# Designing an antibody Fv against the copper chaperone CopZ

The target is CopZ from Aquabacterium commune.

Target sequence: MLTLDSDMVSRFTVRNLHMNTHPKALAMNAPTQLTTHELQVKGMSCQHCVKAVTQAVLALDAQAQVGVDLPSGQVSVQTQLSREATAAAIADEGYTVVNP

Starting design, with each chain numbered sequentially: VH: DVQLQESGPSLVKPSQTLSLTCSVTGDVEKVRGLSWIRKFPGNRLEYMGYVDAGGDTYYNPSLKSRISITRDTSKNQYYLDLNSVTTEDTATYYCANYSLRYWGQGTLVTVSA VL: DIVLTQSPATLSVTPGNSVSLSCRASQSIEQLLHWYQQKSHESPRLLIKYAIHLSSGIPSRFSGSGSGTDFTLSINSVETEDFGMYFCQQKYSSPQTFGGGTKLEIK

Structure prediction before any mutation:
């Protein structure tokens, strides 16, 4: 007579409850991925702009990596955030994101 | 810190242009882009448009070609013009920074014959 | 335009009790939803950014949750200063739109 493993049932039940009650269920079902977004941003003219853009993204994803090329206006963001959320965070600082 | 203040007429006649000014004082660096929002009687809020840090504008399509948002960066002032007003444009008008964190106190504009 | 539907329209509560306010979007807006409080004769006050991030200076009894189309603003142990209007707002798609509001009033 084989006995059921109550630890497996308990872990499965708790895992399912957490997934069912937490919006991160999609993130738990997919590998955590870092996506690089290449964004064109108008209106950045100085290093204060670079800091503002960088801090706006980091406020939403502390693990993000942000690169800004001031002459071209190119912003490269490696992040778990969607392209839309990344663009929105930058736009909230008063810049236009072209083709977000 | 930063202060935003709306100014302009409180009464406008139908078919005229509603013109408001938003003056920004204090830590003006915190306002890189400026939005206009209005609140109708009955507590409905409408986002009207913005001007960004580079001077580019966006206008809510519901206002079509009636709206113009401009700025004078040397005065830290921003302007709203709404053409051809009707009584349906009666509302409290707010200016706010783009993230809508900093708001003016609001100014009630009544459109009445 | 993205329609935000807030419910209930009015919520009566005794101070000390907890409440939840609902905002539902007509399509997915990811986490690009913000919450505002507006008391009588005051300007709107930003409470929550991006569905869950508490704005600077906002008491911790306020919290936000949700993503996609269904969002909730929760107030744990309502205080007398919390009565007023609450609005949700989306920044996912232009034009930015607001919900119709929920009035929080004393029971």
């Amino acid at each position: 007579m084989l006995t059921l493993d109550s630890d497996m049932v308990s872990r499965f039940t708790v895992r399912n409850l957490h997934m069912n009650t937490h919006p991160k269920a999609l993130a738990m079902n997919a590998p955590t991925q870092l996506t690089t977004h290449e964004l064109q941003v108008k209106g950045m003219s100085c290093q204060h702009c670079v800091k503002a853009v960088t801090q706006a993204v980091l406020a939403l994803d502390a693990q993000a990596q942000v690169g800004v090329d001031l002459p071209s206006g190119q912003v490269s963001v490696q992040t778990q955030l969607s392209r839309e959320a990344t663009a929105a965070a930058i736009a909230d600082e008063g810049y236009t994101v072209v083709n977000p | 810190d930063v202060q935003l203040q709306e100014s302009g007429p409180s009464l406008v006649k139908p078919s005229q242009t509603l013109s408001l000014t938003c003056s920004v004082t204090g830590d003006v660096e915190k306002v890189r882009g400026l939005s206009w929002i209005r609140k109708f009687p009955g507590n409905r809020l409408e986002y009207m448009g913005y001007v960004d840090a580079g001077g580019d504008t966006y206008y809510n399509p519901s206002l079509k070609s009636r709206i113009s948002i401009t700025r004078d960066t040397s005065k830290n002032q921003y302007y709203l013009d709404l053409n051809s007003v009707t009584t349906e444009d009666t509302a409290t008008y707010y200016c706010a920074n783009y993230s809508l964190r900093y708001w003016g106190q609001g100014t009630l504009v009544t459109v009445s014959a | 335009d993205i329609v935000l539907t807030q419910s209930p329209a009015t919520l009566s509560v005794t101070p000390g009790n907890s409440v939840s306010l609902s905002c539902r979007a007509s399509q997915s807006i990811e986490q690009l939803l913000h919450w505002y409080q507006q008391k009588s004769h005051e300007s709107p006050r930003l409470l929550i950014k991006y569905a869950i991030h508490l704005s600077s200076g906002i008491p911790s009894r306020f919290s936000g949750s949700g993503s996609g189309t269904d969002f909730t603003l929760s107030i744990n142990s309502v205080e007398t200063e919390d009565f007023g209007m609450y609005f949700c707002q989306q920044k996912y798609s232009s034009p930015q739109t607001f919900g119709g509001g929920t009035k929080l009033e004393i029971k």

Nothing here is measured: all structures and effects on binding are model predictions.

## Round 1: VH G33V/VL E30F

Problem: How do hydrophobic residues in CDR-H1 and CDR-L1 compare with the parent, the best design so far?

Solution: Predicted binding is greatly reduced. VH Gly33 has no steady contact, while VL Glu30 hydrogen-bonds to the target's Ser82 (residues without VH or VL are the target's), as phenylalanine's ring cannot. The variant has no reliable pose, so the cause is uncertain and the starting design remains the parent.

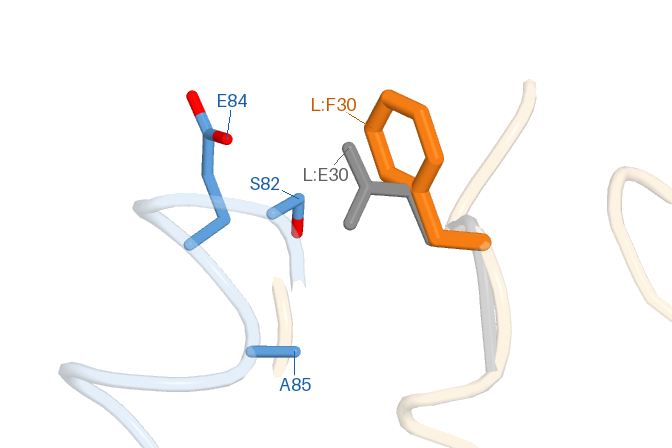
VL E30F, overlaid on the parent's pose near Ser82 and Glu84, with the old side chain gray, the new orange and target residues blue. These views use one predicted model apiece and draw its polar contacts as dashes; the description keeps to bonds found in a majority of the models.

## Round 2: VH A53E/VL K91Y/Y92F

Problem: What about an acid in CDR-H2 and two aromatic changes in CDR-L3?

Solution: The trio is predicted to be very damaging. In the parent, VH Ala53 bonds backbone to backbone with Gly94, VL Lys91 salt-bridges Asp92, and VL Tyr92 rests against Glu84. No clear pose emerges, but losing the positive charge is one plausible cost.

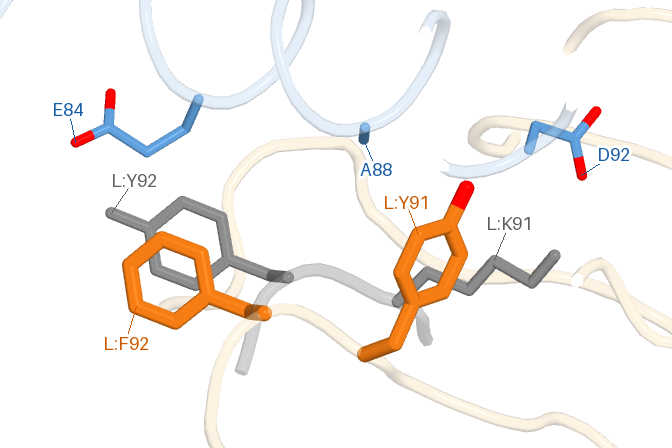
VL K91Y/Y92F beside Glu84 and Asp92.

## Round 3: VH R32E/Y98L

Problem: Suppose a CDR-H1 charge is reversed and a CDR-H3 ring becomes aliphatic?

Solution: Predicted binding is reduced, and the pose is uncertain. VH Arg32 normally pairs with Glu93, which glutamate could repel. VH Tyr98 lies across Ala91, Asp92 and Gly94, a surface leucine may cover less well.

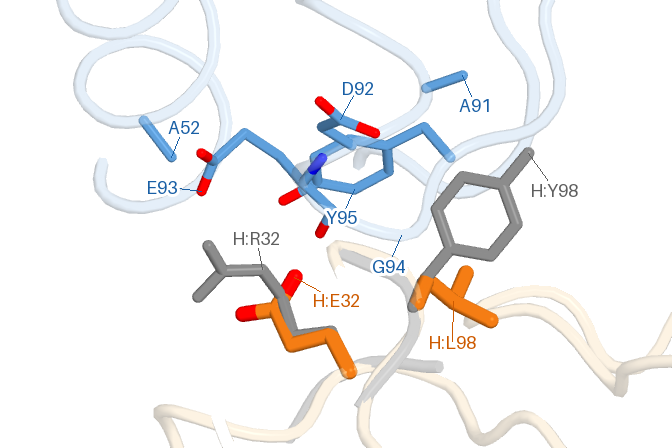
VH R32E/Y98L overlaid on the parent's pose near Asp92, Glu93 and Gly94.

## Round 4: VH R32I/A53F/VL Y92F

Problem: How do greasier side chains fare in CDR-H1, CDR-H2 and CDR-L3?

Solution: They are predicted to impair binding severely. Isoleucine cannot reproduce VH Arg32's bonds to Glu93, phenylalanine might crowd VH Ala53's site beside Gly94, and VL Tyr92 loses its hydroxyl near Glu84. Without a dependable pose, these remain guesses.

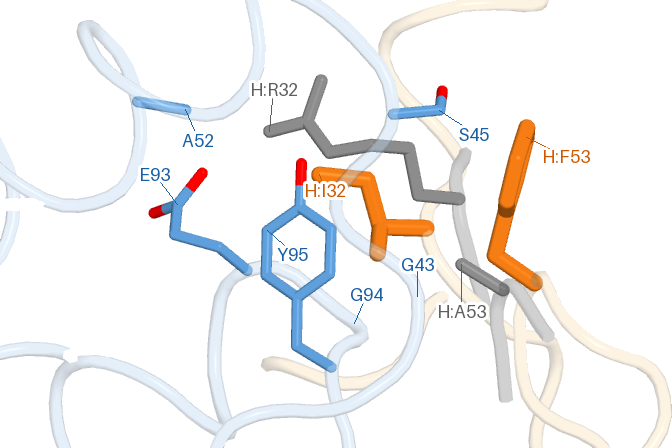
VH R32I/A53F overlaid on the parent's pose near Glu93 and Gly94.

## Round 5: VL Y50L/H53L/Y92K

Problem: What follows from two leucines in CDR-L2 and a lysine in CDR-L3?

Solution: Predicted binding is sharply reduced, with no settled pose. The parent's VL Tyr50 and VL His53 both touch Leu60, and that tyrosine also hydrogen-bonds to Asp92 and the Ala88 backbone. Leucine may match Leu60 chemically but not in shape, and VL Tyr92's ring beside Glu84 goes too.

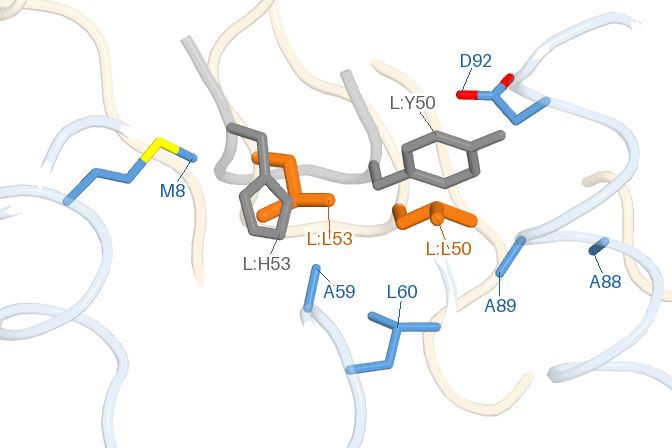
VL Y50L/H53L around Leu60, Ala88 and Asp92.

## Round 6: VH S99E/VL Y50D

Problem: What do acids in CDR-H3 and CDR-L2 do?

Solution: The pair is predicted to be highly damaging. VH Ser99 and VL Tyr50 both contact Asp92, so two added negative charges may be repelled, and aspartate is a poor partner for Leu60. The model cannot place this variant reliably.

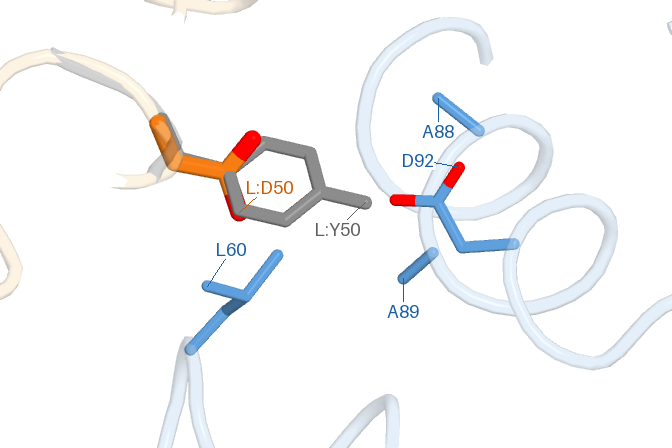
VL Y50D overlaid on the parent's pose near Leu60 and Asp92.

## Round 7: VH G33F/D52G

Problem: What if CDR-H1 gains a ring while CDR-H2 loses a side chain?

Solution: Predicted binding is much reduced, and the placement is unclear. Glycine cannot supply VH Asp52's hydrogen bond to Thr96. VH Gly33 may also leave little room for bulk, though neither replacement of it comes alone.

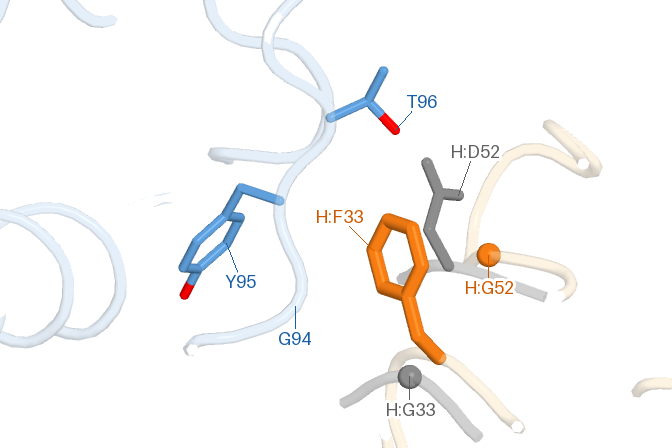
VH G33F/D52G near Gly94, Tyr95 and Thr96.

## Round 8: VH R32K/R101G/VL H53K

Problem: How do lysines in CDR-H1 and CDR-L2 combine with a glycine in CDR-H3?

Solution: Together they are predicted to impair binding heavily. VH Lys32 retains the charge that faces Glu93, VH Arg101 has no steady contact to lose, and VL His53 borders the hydrophobic Leu60. With no trustworthy pose, the contacts single out no cause.

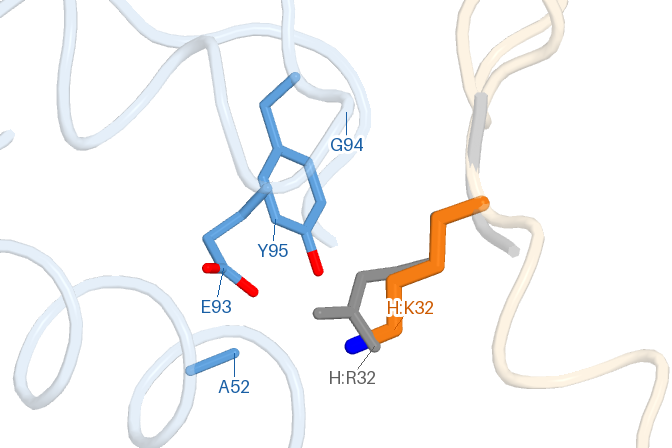
VH R32K near Glu93 and Tyr95.

## Round 9: VH Y98N/S99Q

Problem: What happens with neighbouring amides in CDR-H3?

Solution: Predicted binding is reduced, again without a firm pose. Asparagine may be too short to span Ala91, Asp92 and Gly94 as VH Tyr98 does, while glutamine adds bulk where VH Ser99 meets Asp92.

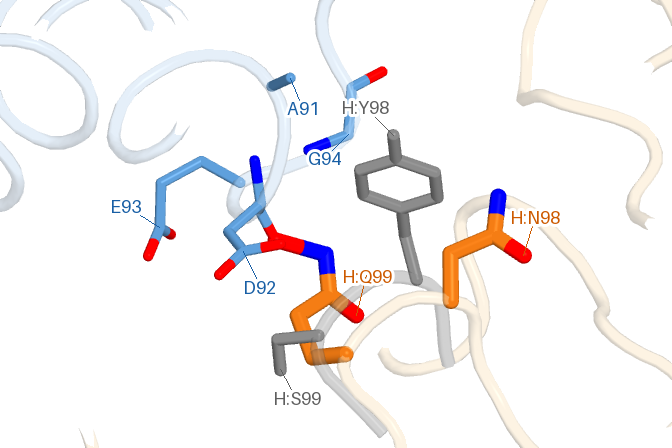
VH Y98N/S99Q beside Ala91, Asp92 and Gly94.

## Round 10: VH D56P/VL Y50F

Problem: What comes of a proline in CDR-H2 and one less hydroxyl in CDR-L2?

Solution: The combination is predicted to be severely damaging. Proline removes VH Asp56's salt bridge to Lys42 and restricts the backbone. Phenylalanine keeps VL Tyr50's ring but not its side-chain hydrogen bonding. Either could matter, and the pose is unresolved.

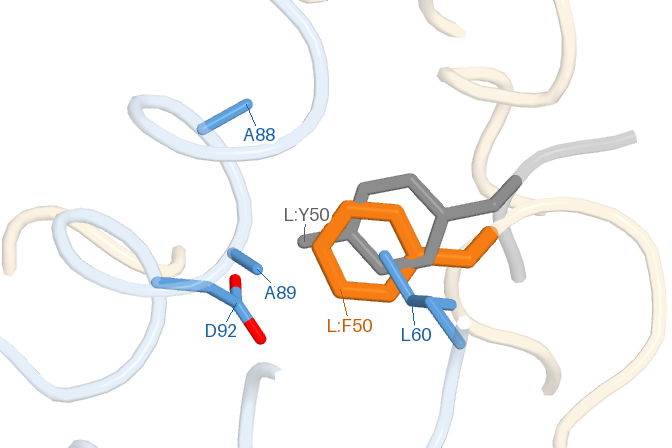
VL Y50F among Leu60, Ala88 and Asp92.

## Round 11: VH Y98R/VL Y92L

Problem: Suppose tyrosines in CDR-H3 and CDR-L3 become arginine and leucine?

Solution: Predicted binding is greatly improved, making this the new parent. VH Arg98 keeps the contact with Gly94 and adds a hydrogen bond to the Ala91 backbone; a long cation plausibly suits this acidic helix end. VL Leu92 lies against Ala85 as well as Glu84. The two changes cannot be credited separately.

Elsewhere, VH Asp52 and VH Asp56 gain hydrogen bonds to Thr96. VL Tyr50's bond to Asp92 disappears, as does the packing of VH Ser99 on Asp92 and VL His53 on Leu60.

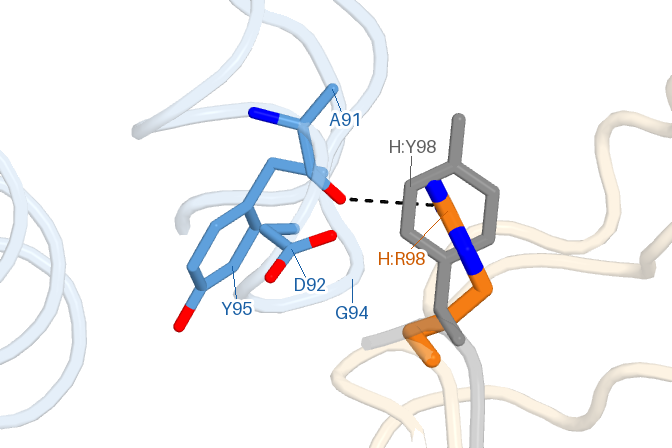
VH Y98R beside Ala91, Asp92 and Gly94.

## Round 12: VH D52K/S99T

Problem: What do a charge reversal in CDR-H2 and an extra methyl in CDR-H3 bring?

Solution: They are predicted to impair binding markedly. VH Lys52 still bonds to Thr96 but loses aspartate's hold on its backbone and on Gly94. VH Thr99 sits closer against Asp92, yet the salt bridges to Glu93 and Lys42 and VH Ala53's bond to Gly94 vanish, suggesting a loosened heavy-chain grip.

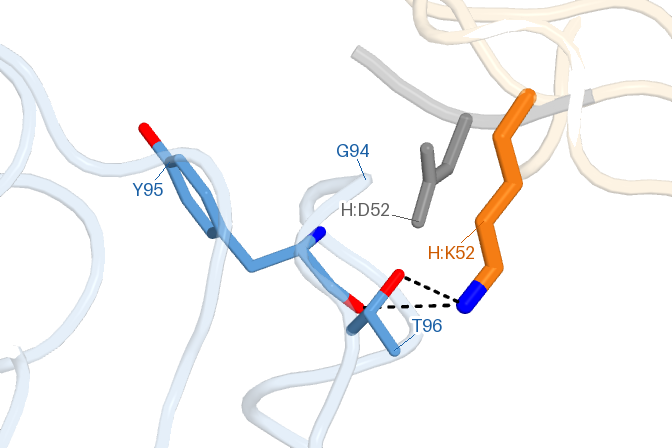
VH D52K beside Gly94 and Thr96.

## Round 13: VH R98W/S99Y

Problem: How does CDR-H3 fare with two large aromatics?

Solution: Predicted binding is strongly reduced. VH Trp98 preserves the Ala91 and Gly94 contacts, and VH Tyr99 leans on Asp92. However, the positive charge and the recently gained Thr96 bonds are gone, which may outweigh the added packing.

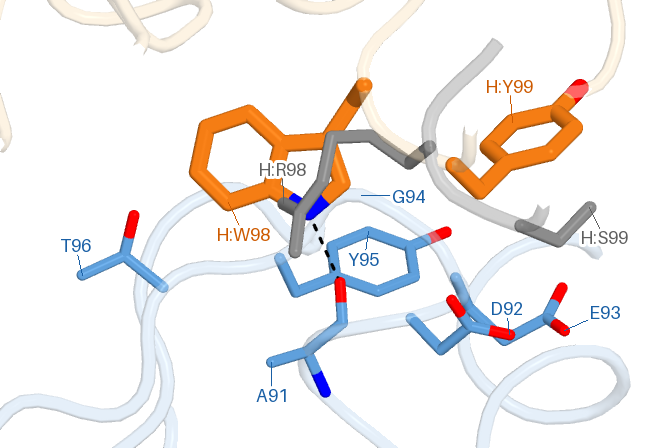
VH R98W/S99Y along Ala91, Asp92 and Gly94.

## Round 14: VH R32Q/S99N/VL L32K

Problem: What about amides in CDR-H1 and CDR-H3, plus a lysine in CDR-L1?

Solution: This set is predicted to be very damaging. VH Gln32 keeps contact with Tyr95 but not Glu93, and VL Lys32 abandons leucine's hydrophobic fit with Leu60 and Ala85. VH Asn99 bonds to Asp92 and Glu93, but the pose shifts and bonds to Thr96 and Ser82 are lost.

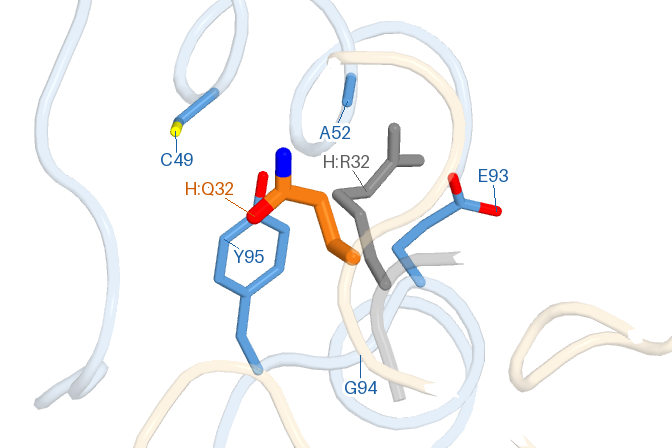
VH R32Q near Glu93 and Tyr95.

## Round 15: VH R32K/R101I

Problem: What if arginines in CDR-H1 and CDR-H3 become lysine and isoleucine?

Solution: Predicted binding is essentially unchanged, and the parent stays. VH Lys32 merely brushes Glu93 and Gly94, and VH Ile101, like the arginine, makes no steady contact. The Glu93 salt bridge therefore seems dispensable here, perhaps because a positive charge remains nearby.

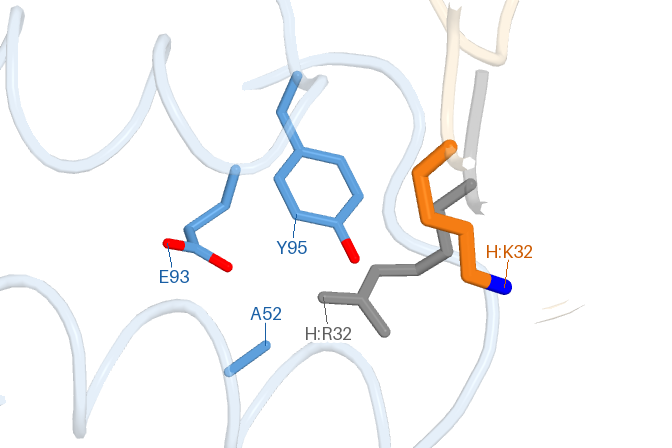
VH R32K beside Glu93 and Tyr95.

## Round 16: VL E30P/Y50N

Problem: How do a proline in CDR-L1 and an asparagine in CDR-L2 perform?

Solution: Predicted binding is substantially reduced. VL Pro30 gives up the Ser82 hydrogen bond, and VL Asn50 hardly reaches Leu60, which the ring covers. Bonds to Thr96 and Ala59 also go, and extra packing on Asp92 and Glu84 apparently cannot compensate.

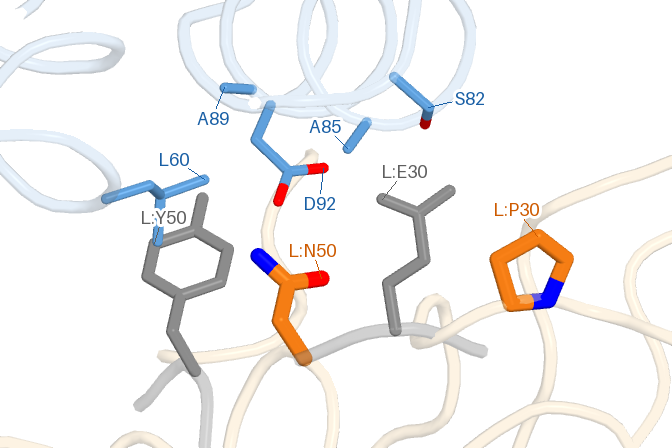
VL E30P/Y50N near Leu60, Ser82 and Asp92.

## Round 17: VL Q31K/H53N

Problem: What follows from a lysine in CDR-L1 and an asparagine in CDR-L2?

Solution: The pair is predicted to improve binding and becomes the parent. VL Asn53 keeps histidine's hydrogen bond to the Ala59 backbone, while VL Lys31, like glutamine, only grazes Leu60. VH Asp52 even loses its bond to the Thr96 backbone, so the contacts do not explain the gain.

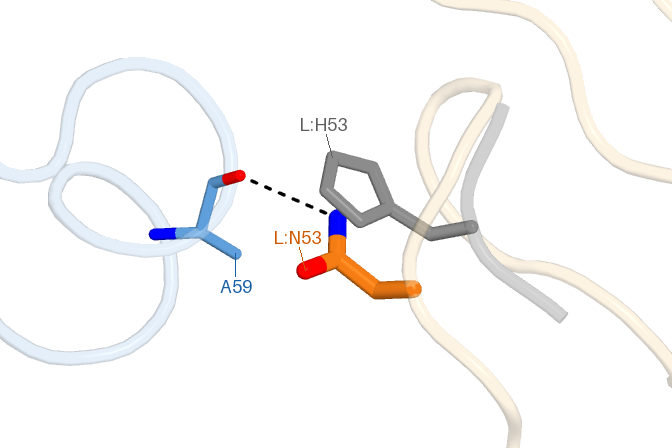
VL H53N beside Ala59.

## Round 18: VH G54S/S99D/VL K91R

Problem: What do serine in CDR-H2, aspartate in CDR-H3 and arginine in CDR-L3 do together?

Solution: They are predicted to be advantageous and are kept. VH Ser54 bonds to the Gly43 backbone, where glycine had no steady contact. VL Arg91 maintains the Asp92 salt bridge. VH Asp99 keeps its backbone bond to Asp92 and adds packing, though its charge sits near Glu93.

VL Tyr50 regains its Asp92 bond while leaving Ala59, and VL Glu30 adds one to the Ser82 backbone. The new bonds may offset any repulsion, but no change is isolated.

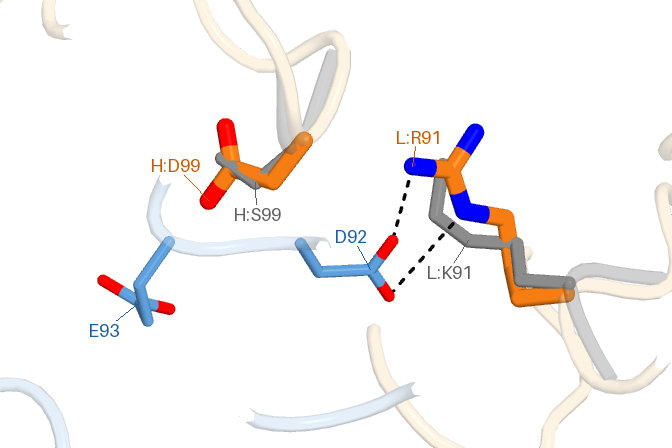
VH S99D/VL K91R around Asp92 and Glu93.

## The final design

The best design carries VH G54S/Y98R/S99D and VL Q31K/H53N/K91R/Y92L. Its modelled pose is confident, and predicted binding is greatly improved over the start.

Final sequence: VH: DVQLQESGPSLVKPSQTLSLTCSVTGDVEKVRGLSWIRKFPGNRLEYMGYVDASGDTYYNPSLKSRISITRDTSKNQYYLDLNSVTTEDTATYYCANRDLRYWGQGTLVTVSA VL: DIVLTQSPATLSVTPGNSVSLSCRASQSIEKLLHWYQQKSHESPRLLIKYAINLSSGIPSRFSGSGSGTDFTLSINSVETEDFGMYFCQQRLSSPQTFGGGTKLEIK

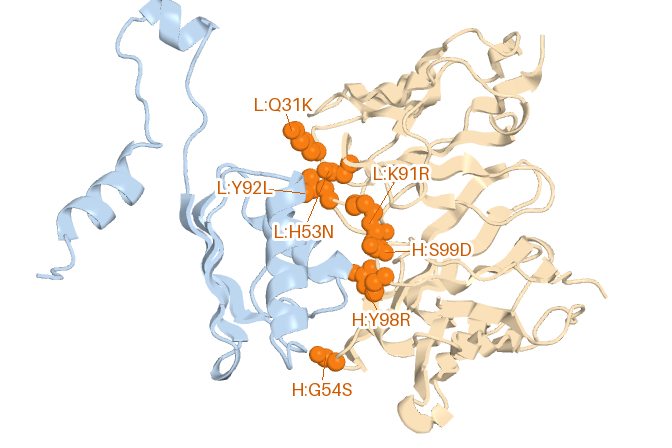
The final complex, with the target pale blue, the binder pale orange and changed side chains as orange spheres.

## What CopZ wants from a binder

The predictions favor positive side chains around the acidic helix end, Ala91 to Glu93: arginine at VH 98 and VL 91, arginine or lysine at VH 32, and the framework's VL Lys49, which pairs with Glu93.

For the target loops, they favor hydrogen-bonding partners: VH Asp52 and VH Asp56 for Thr96 and Lys42, VH Ala53's backbone for Gly94, VH Ser54 for Gly43, and VL Glu30 for Ser82. Across Leu60, Ala85 and Ala89, they favor the packing of VL Leu32, VL Tyr50 and VL Leu92, with VL Asn53 bonding to Ala59.

They disfavor designs that replace VL Tyr50, remove the CDR-H2 aspartates or the charge at VH 32, or enlarge VH Gly33. Since every round combines changes, each single-position preference is an inference.